Antibody mutants against a bacterial DUF2442 domain-containing protein

The target, a DUF2442 domain-containing protein: MFTEVVKAEYAGGYRVRLWFNDHVEKTVDLENSLRGKVFEPLKNPELFKRFSVKFNTIEWENGADFAPEYLYALPVAD

The starting antibody Fv, numbered sequentially along each chain: VH: EVQLQQSGAELVRPGALVKLSCKASGFTTNKFKFHWVKQRPEQGLEWIGWINRLDGEIIYDPRFRGKASITADTSSNTAYLQLSSLTSEDAAVYYCATAPYLHSYSAKYWGQGTTLTVSA VL: DIQMTQSPSSLFASLGGKVTITCKASQDVEILLAWFQHKPGKGPRLLIHYTFVLAPGIPSRFSGSGSGRDYSFSISNLEPEDIATYYCLQTFGLLTFGGGTKLEIK

Modelled complex:
Amino acid sequence: MFTEVVKAEYAGGYRVRLWFNDHVEKTVDLENSLRGKVFEPLKNPELFKRFSVKFNTIEWENGADFAPEYLYALPVAD
Amino acid sequence: EVQLQQSGAELVRPGALVKLSCKASGFTTNKFKFHWVKQRPEQGLEWIGWINRLDGEIIYDPRFRGKASITADTSSNTAYLQLSSLTSEDAAVYYCATAPYLHSYSAKYWGQGTTLTVSA
Amino acid sequence: DIQMTQSPSSLFASLGGKVTITCKASQDVEILLAWFQHKPGKGPRLLIHYTFVLAPGIPSRFSGSGSGRDYSFSISNLEPEDIATYYCLQTFGLLTFGGGTKLEIK
Repeated sequence: MFTEVVKAEYAGGYRVRLWFNDHVEKTVDLENSLRGKVFEPLKNPELFKRFSVKFNTIEWENGADFAPEYLYALPVAD
Repeated sequence: EVQLQQSGAELVRPGALVKLSCKASGFTTNKFKFHWVKQRPEQGLEWIGWINRLDGEIIYDPRFRGKASITADTSSNTAYLQLSSLTSEDAAVYYCATAPYLHSYSAKYWGQGTTLTVSA
Repeated sequence: DIQMTQSPSSLFASLGGKVTITCKASQDVEILLAWFQHKPGKGPRLLIHYTFVLAPGIPSRFSGSGSGRDYSFSISNLEPEDIATYYCLQTFGLLTFGGGTKLEIK
């Protein structure tokens, strides 16, 4: 069974609340995950908020996305 | 199903240049990277570099700068590894690898490998 | 460059037993660590990524753990098919493999 994000909501700062296909729900902090050329623009909070769920994960208009398994493995944030 | 098909074995002379290929199929997006990995007997695995299929960004391990050149053809979804000034140290099996998603550092899918032999 | 020190370089173990392999990074790699199985004549096979997440189709007798700089990989209920060389790979920075661990089973 592949890990899939089914729903995501902005949770302040660089945090995102995630729902997975195995019914796990957790909030993660992506501040230190915004590394690399395609992710650098997302350090602007107004752009960071503008994600959607596509292809079983969160993605932004510029094409940035995260592997669902990576999001699943991150520690829970407050 | 994602598959990586690599070009066939190569036998080349020292000082020559060779270009290896890796064609990806089965991806539903262009959000992935092609990785190249060198495997010599007794030496284990060495990462050479990657090319980002989405935006064309290329990153090399410093040990392979000047030796390796990575390119891609987006129309055929094919990555290339060019090796120059070949020596016996370049004789190896070369693998391409990939995973979906741009923030995905798990080489999930691997090609079958291409054997490069360098003979005098 | 992030250096990966993998230990041990070789192992002998019994069928049905358990082995543990470790990798130590020269800096924090933030769970971005994978484990691979490599057999002669075949490409590497991903077993675990993100420290502890099993790849699809990999049995639960394979496991991983760790954080920061220190990571472990274990195989329980060893089977003859587990004879292989195992590598860790950090993916936080420029990708670096560990030196490998050759597993022999008697």

All structures and effects described here are computer predictions, and none has been confirmed by experiment.

1. Heavy Leu54 in CDR-H2 rests on target Gly63, and light Leu32 in CDR-L1 on target Tyr70. What follows from mutating heavy leucine 54 to phenylalanine and light leucine 32 to asparagine? The pair is expected to help greatly and becomes the reference. Phe54 reaches target Val38 and Asn62 as well as Gly63, while Asn32 only grazes Tyr70. The ring's broader coverage is a plausible reason, though neither mutation is tested alone.

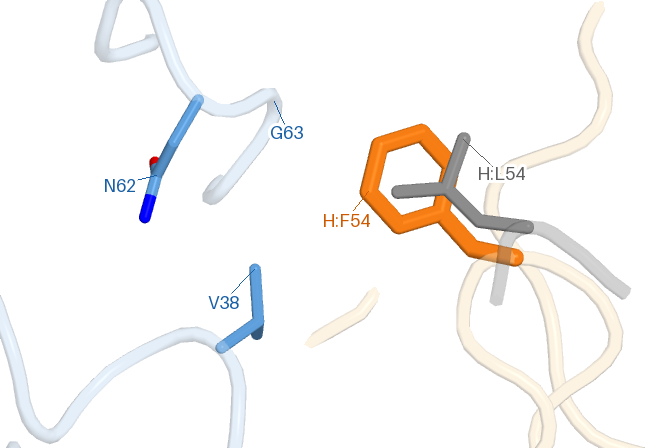
Heavy leucine 54 to phenylalanine is shown beside Val38, Asn62 and Gly63, with the old side chain gray, the new one orange and target residues blue. Dashes in these pictures mark polar contacts in a single prediction; the text counts only contacts that most of the models share.

2. Heavy Ser104 in CDR-H3 just brushes target Ala67. Does serine 104 to glycine matter? It is expected to hurt, so the reference stays. Gly104 makes no lasting contact, and neighboring His103 loses its backbone hydrogen bond to Ala67, suggesting that glycine loosens the loop.

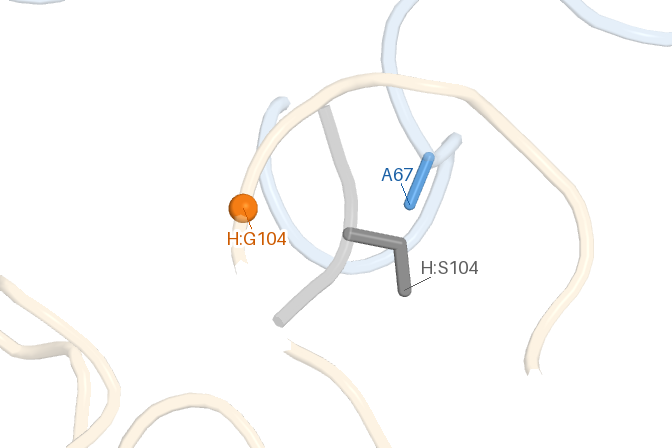
Heavy serine 104 to glycine is shown near target Ala67.

3. Light Phe92 in CDR-L3 lies against target Arg35. How does phenylalanine 92 to glycine fare? The mutation is expected to help and is carried forward. Gly92 hydrogen-bonds to Arg35 through its backbone, and light Ile31 gains contact with target Tyr70. Removing the ring may ease the backbone's approach.

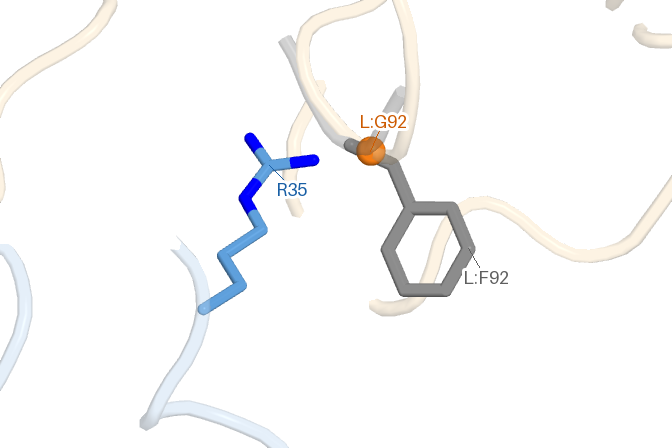
Light phenylalanine 92 to glycine is shown with target Arg35.

4. Heavy Lys31 in CDR-H1 forms a salt bridge with target Glu59 and hydrogen-bonds to the Gly63 backbone. Light Gly92 bonds to target Arg35, which light Gly93 skims. What about heavy lysine 31 to glutamate, light glycine 92 to glutamate and light glycine 93 to serine? Together they are expected to hurt badly and are dropped. Glu92 gains a salt bridge to Arg35 and Ser93 makes no stable contact, but Glu31 faces target Glu59 and Asp65. Repulsion there probably outweighs the new bridge.

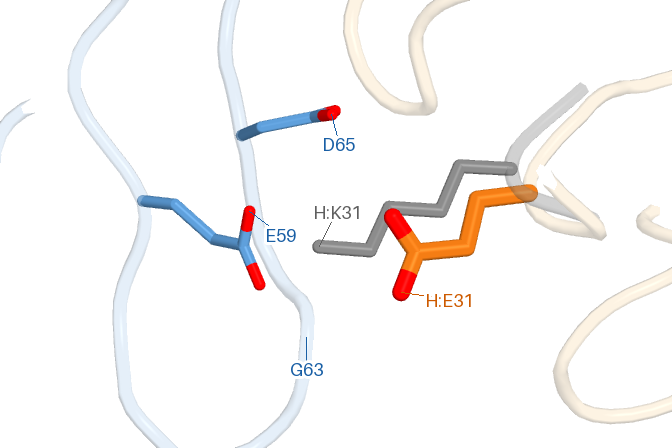
Heavy lysine 31 to glutamate is shown with target Glu59, Gly63 and Asp65.

5. Heavy Lys33 in CDR-H1 has no regular target contact, and heavy Tyr105 in CDR-H3 grazes target Arg35. What comes of lysine 33 to isoleucine with tyrosine 105 to phenylalanine? This mutant is expected to hurt considerably and is set aside. Neither new residue engages the target, while heavy Leu102 loses target Phe39 and heavy His103 its bond to target Ala67. CDR-H3 may be disturbed indirectly, but the contacts do not reveal how.

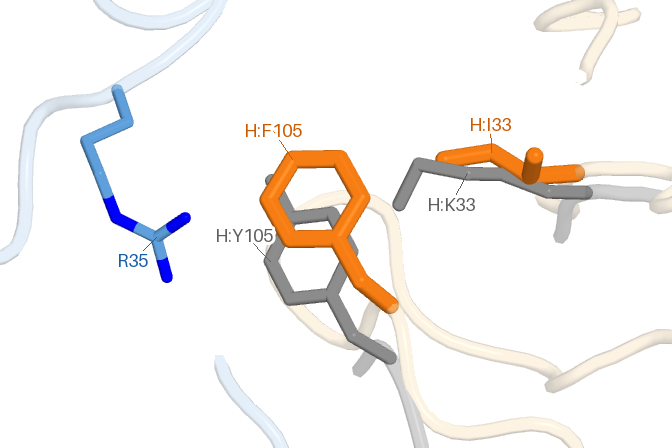
Heavy tyrosine 105 to phenylalanine and lysine 33 to isoleucine are shown with target Arg35.

6. Heavy His103 touches target Phe39, Phe66 and Tyr70 and hydrogen-bonds to the Ser33, Asp65 and Ala67 backbones. Heavy Phe54 covers target Val38, Asn62 and Gly63, while heavy Phe32 has no steady partner. What if histidine 103 to glycine joins phenylalanine 54 to leucine and phenylalanine 32 to tyrosine? Little difference is expected, and the reference stands. Leu54 retains only Gly63 and Tyr32 adds no contact. Gly103 keeps the bonds to Asp65 and Ala67, so the backbone may be what matters there.

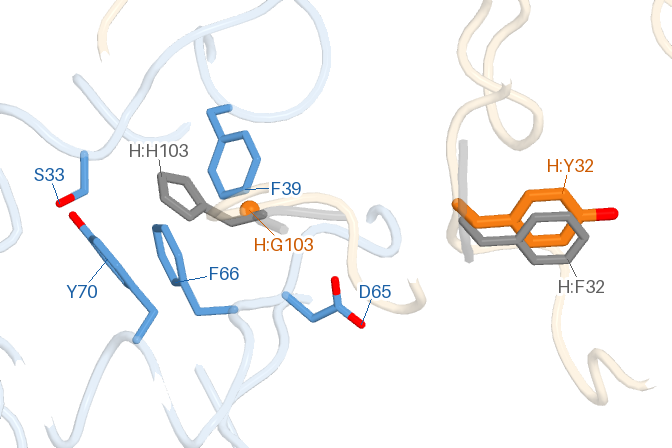
Heavy histidine 103 to glycine and phenylalanine 32 to tyrosine are shown with target Ser33, Phe39, Asp65, Phe66 and Tyr70.

7. In CDR-H2, heavy Phe54 covers its target patch and heavy Glu57 bonds to the target Lys37 backbone. In CDR-L2, light Phe52 touches target Ala73. How do heavy phenylalanine 54 to proline, heavy glutamate 57 to glutamine and light phenylalanine 52 to tyrosine perform? They are expected to hurt severely and are not kept. Tyr52 adds a bond to the Ala73 backbone, but Pro54 loses contact and Gln57 scarcely reaches Lys37. The loosened CDR-H2 is the likely cost.

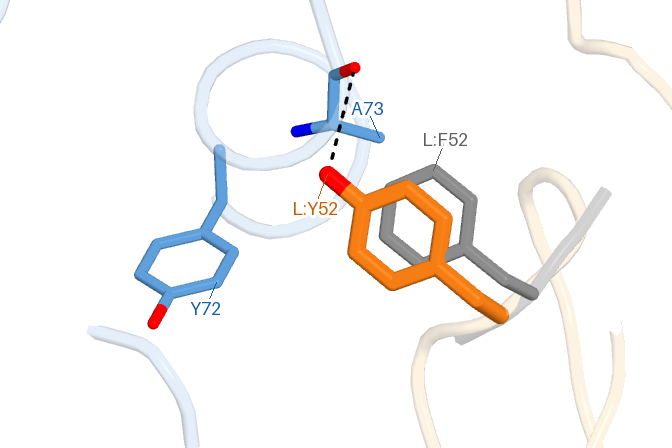
Light phenylalanine 52 to tyrosine is shown beside target Tyr72 and Ala73.

8. Heavy Tyr101 in CDR-H3 spans target Thr57 and Asp65 through Pro68, with heavy Phe54 and light Phe52 placed as before. What results from heavy tyrosine 101 to histidine, heavy phenylalanine 54 to leucine and light phenylalanine 52 to serine? The trio is expected to hurt, leaving the reference unchanged. His101 gains a hydrogen bond to Asp65 but loses Thr57, Leu54 touches only Gly63, and Ser52 lets go of Ala73. One new bond apparently cannot repay the lost packing.

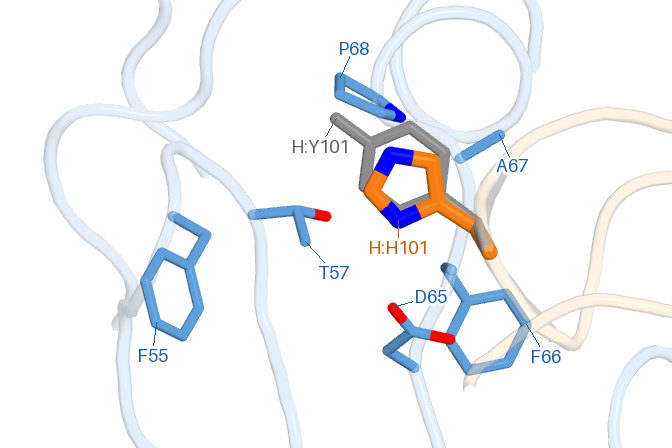
Heavy tyrosine 101 to histidine is shown with target Phe55, Thr57 and Asp65 through Pro68.

9. Heavy Lys31 pairs with target Glu59, heavy Phe54 lies over target Val38 and Gly63, and heavy Ser104 brushes target Ala67. What about lysine 31 to arginine, phenylalanine 54 to histidine and serine 104 to arginine? The combination is expected to hurt greatly and is discarded. Arg31 bridges both Glu59 and Asp65, and Arg104 reaches target Ser33, Phe66 and Tyr70. However, the antibody shifts, and His54 and heavy Glu57 lose their hold. The added bulk may displace CDR-H2.

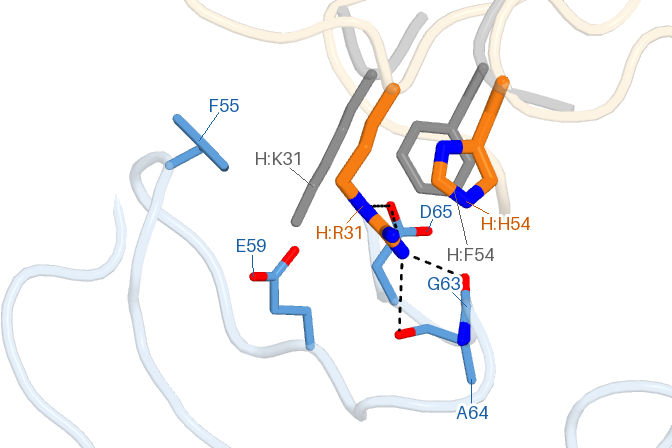
Heavy lysine 31 to arginine and phenylalanine 54 to histidine are shown near target Glu59, Gly63 and Asp65, with the old binder laid onto the new pose.

10. Heavy His103 lies against target Phe39, Phe66 and Tyr70, heavy Tyr105 skims target Arg35, and light Glu30 in CDR-L1 has no steady partner. What happens with heavy histidine 103 to glycine, heavy tyrosine 105 to phenylalanine and light glutamate 30 to glycine? This set is expected to help and becomes the reference. Gly103 keeps both backbone bonds, Phe105 settles against Arg35, Phe66 and Tyr70, and Gly30 stays out of contact. Heavy Lys108 gains a salt bridge to target Glu69. Phe105 made no such contacts alongside His103 in mutant 5, so glycine may free the space it needs.

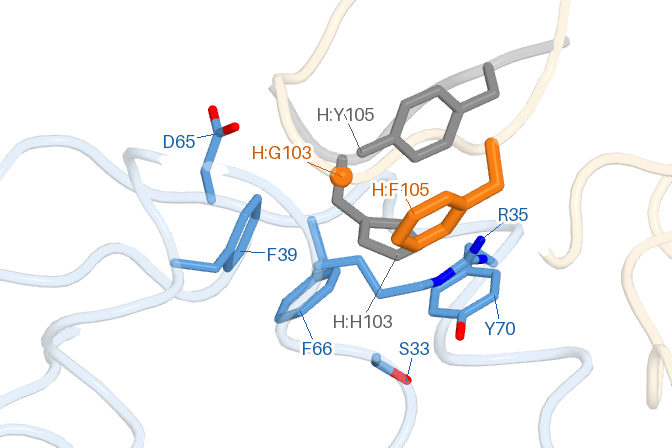
Heavy histidine 103 to glycine and tyrosine 105 to phenylalanine are shown among target Arg35, Phe39, Asp65, Phe66 and Tyr70.

11. Heavy Gly103 bonds to the target Asp65 and Ala67 backbones, and heavy Ser104 lightly touches target Ala67 and Tyr70. How do glycine 103 to leucine and serine 104 to alanine fare? They are expected to hurt a great deal and are dropped. Leu103 contacts target Ser33, Phe39, Phe66 and Tyr70, and Ala104 rests on Ala67. Yet heavy Phe105 loses Phe66 and the Lys108 bridge disappears, suggesting that leucine competes with Phe105 for room.

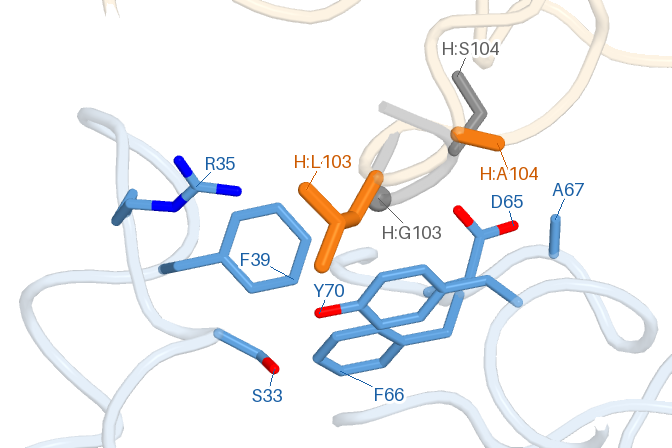
Heavy glycine 103 to leucine and serine 104 to alanine are shown with target Ser33, Phe39, Phe66, Ala67 and Tyr70.

12. Heavy Leu102 in CDR-H3 nestles against target Val38 and Phe39, its backbone bonded to Asp65. Light Ile31 touches target Tyr70, Ala73 and Leu74. What follows heavy leucine 102 to aspartate with light isoleucine 31 to valine? The pair is expected to hurt markedly, so the reference holds. Asp102 touches Phe39 and Phe66 and bonds to the Ala67 backbone but loses Val38 and Asp65, while Val31 loses Tyr70. Placing a charge among nonpolar side chains is probably costly.

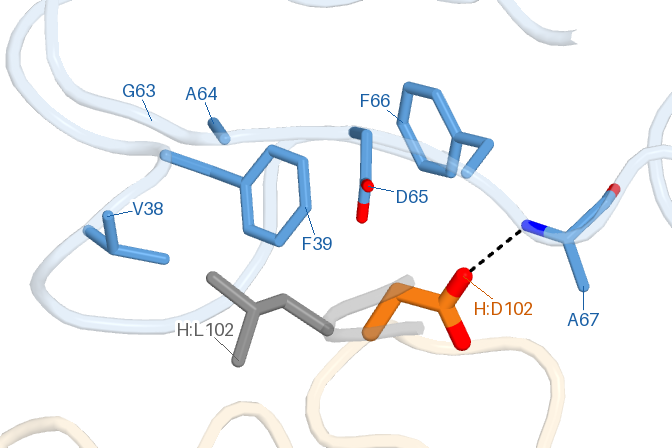
Heavy leucine 102 to aspartate is shown with target Val38, Phe39, Asp65, Phe66 and Ala67.

13. Heavy Leu102 sits at that nonpolar patch, and light Tyr50 in CDR-L2 lies along a target helix at Glu69, Tyr70 and Ala73. What about heavy leucine 102 to lysine with light tyrosine 50 to valine? This mutant is expected to hurt severely and is not retained. It yields no reliable bound arrangement, so its contacts cannot be read. Burying lysine and shrinking tyrosine could both contribute.

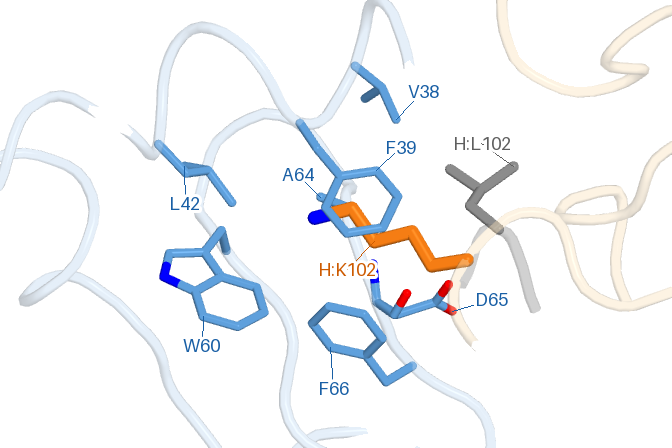
Heavy leucine 102 to lysine is shown near target Val38, Phe39, Trp60 and Phe66, with the mutant laid onto the earlier design's pose.

14. Light Tyr50 covers target Glu69, Tyr70 and Ala73. What does tyrosine 50 to valine do alone? It is expected to hurt greatly, and the reference remains. Val50 keeps Tyr70 and Ala73 but misses Glu69, while heavy Lys108 loses its bridge and heavy Phe105 loses target Phe66. The ring seems to support contacts beyond its own. This also leaves the share of Lys102 in the previous result unknown.

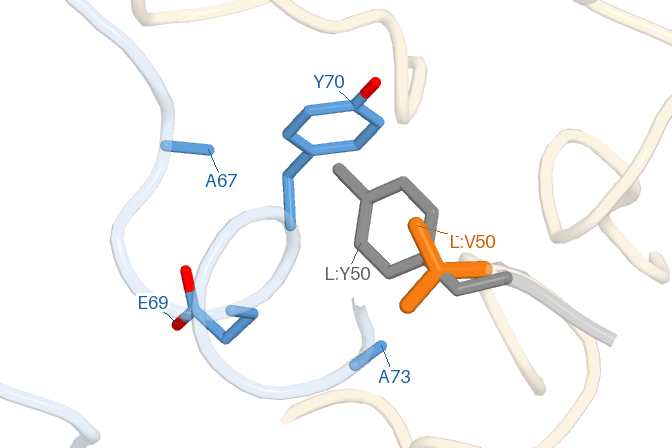
Light tyrosine 50 to valine is shown with target Ala67, Glu69, Tyr70 and Ala73.

15. Light Tyr50 rests on the same helix, and light Gly92 bonds to target Arg35. How do tyrosine 50 to threonine and glycine 92 to arginine compare with the reference? They are expected to hurt and are left out. Thr50 also misses Glu69, Arg92 brings a like charge near Arg35, and heavy Phe105 loses Arg35 and Phe66. Lost packing and repulsion are plausible causes, but the contacts do not explain why this hurts less than valine alone.

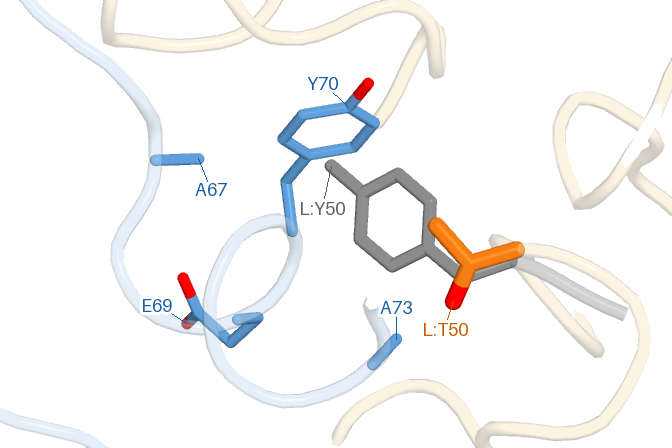
Light tyrosine 50 to threonine is shown with target Ala67, Glu69, Tyr70 and Ala73.

The best design is mutant 10, predicted to be far better than the start. It carries heavy Phe54, Gly103 and Phe105 with light Gly30, Asn32 and Gly92.

Its sequence: VH: EVQLQQSGAELVRPGALVKLSCKASGFTTNKFKFHWVKQRPEQGLEWIGWINRFDGEIIYDPRFRGKASITADTSSNTAYLQLSSLTSEDAAVYYCATAPYLGSFSAKYWGQGTTLTVSA VL: DIQMTQSPSSLFASLGGKVTITCKASQDVGINLAWFQHKPGKGPRLLIHYTFVLAPGIPSRFSGSGSGRDYSFSISNLEPEDIATYYCLQTGGLLTFGGGTKLEIK

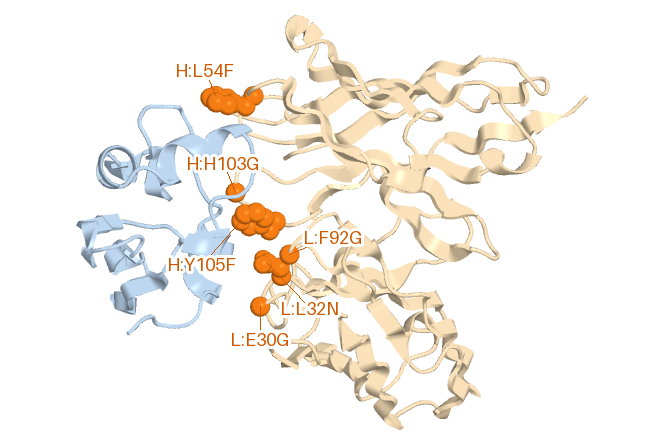
The final complex is shown with the target pale blue, the binder pale orange and side chains that differ from the start as orange spheres.

The predictions favor a CDR-H3 that hydrogen-bonds through its backbone to target Asp65 and Ala67, with aromatic heavy Tyr101, nonpolar Leu102, serine rather than glycine at 104, and a small residue at 103 paired with Phe105 against target Arg35, Phe66 and Tyr70. Around it, they favor phenylalanine at heavy 54 over target Val38 and Gly63, heavy Glu57 at target Lys37, and light Ile31, Tyr50 and Phe52 along the target helix. Heavy Lys31 and Lys108 complement target Glu59 and Glu69, and glycine at light 92 suits Arg35. They disfavor shrinking light Tyr50 and, on evidence from combined mutations, like charges facing each other, charge at heavy 102, bulk at heavy 103 beside Phe105, and giving up the phenylalanine at heavy 54.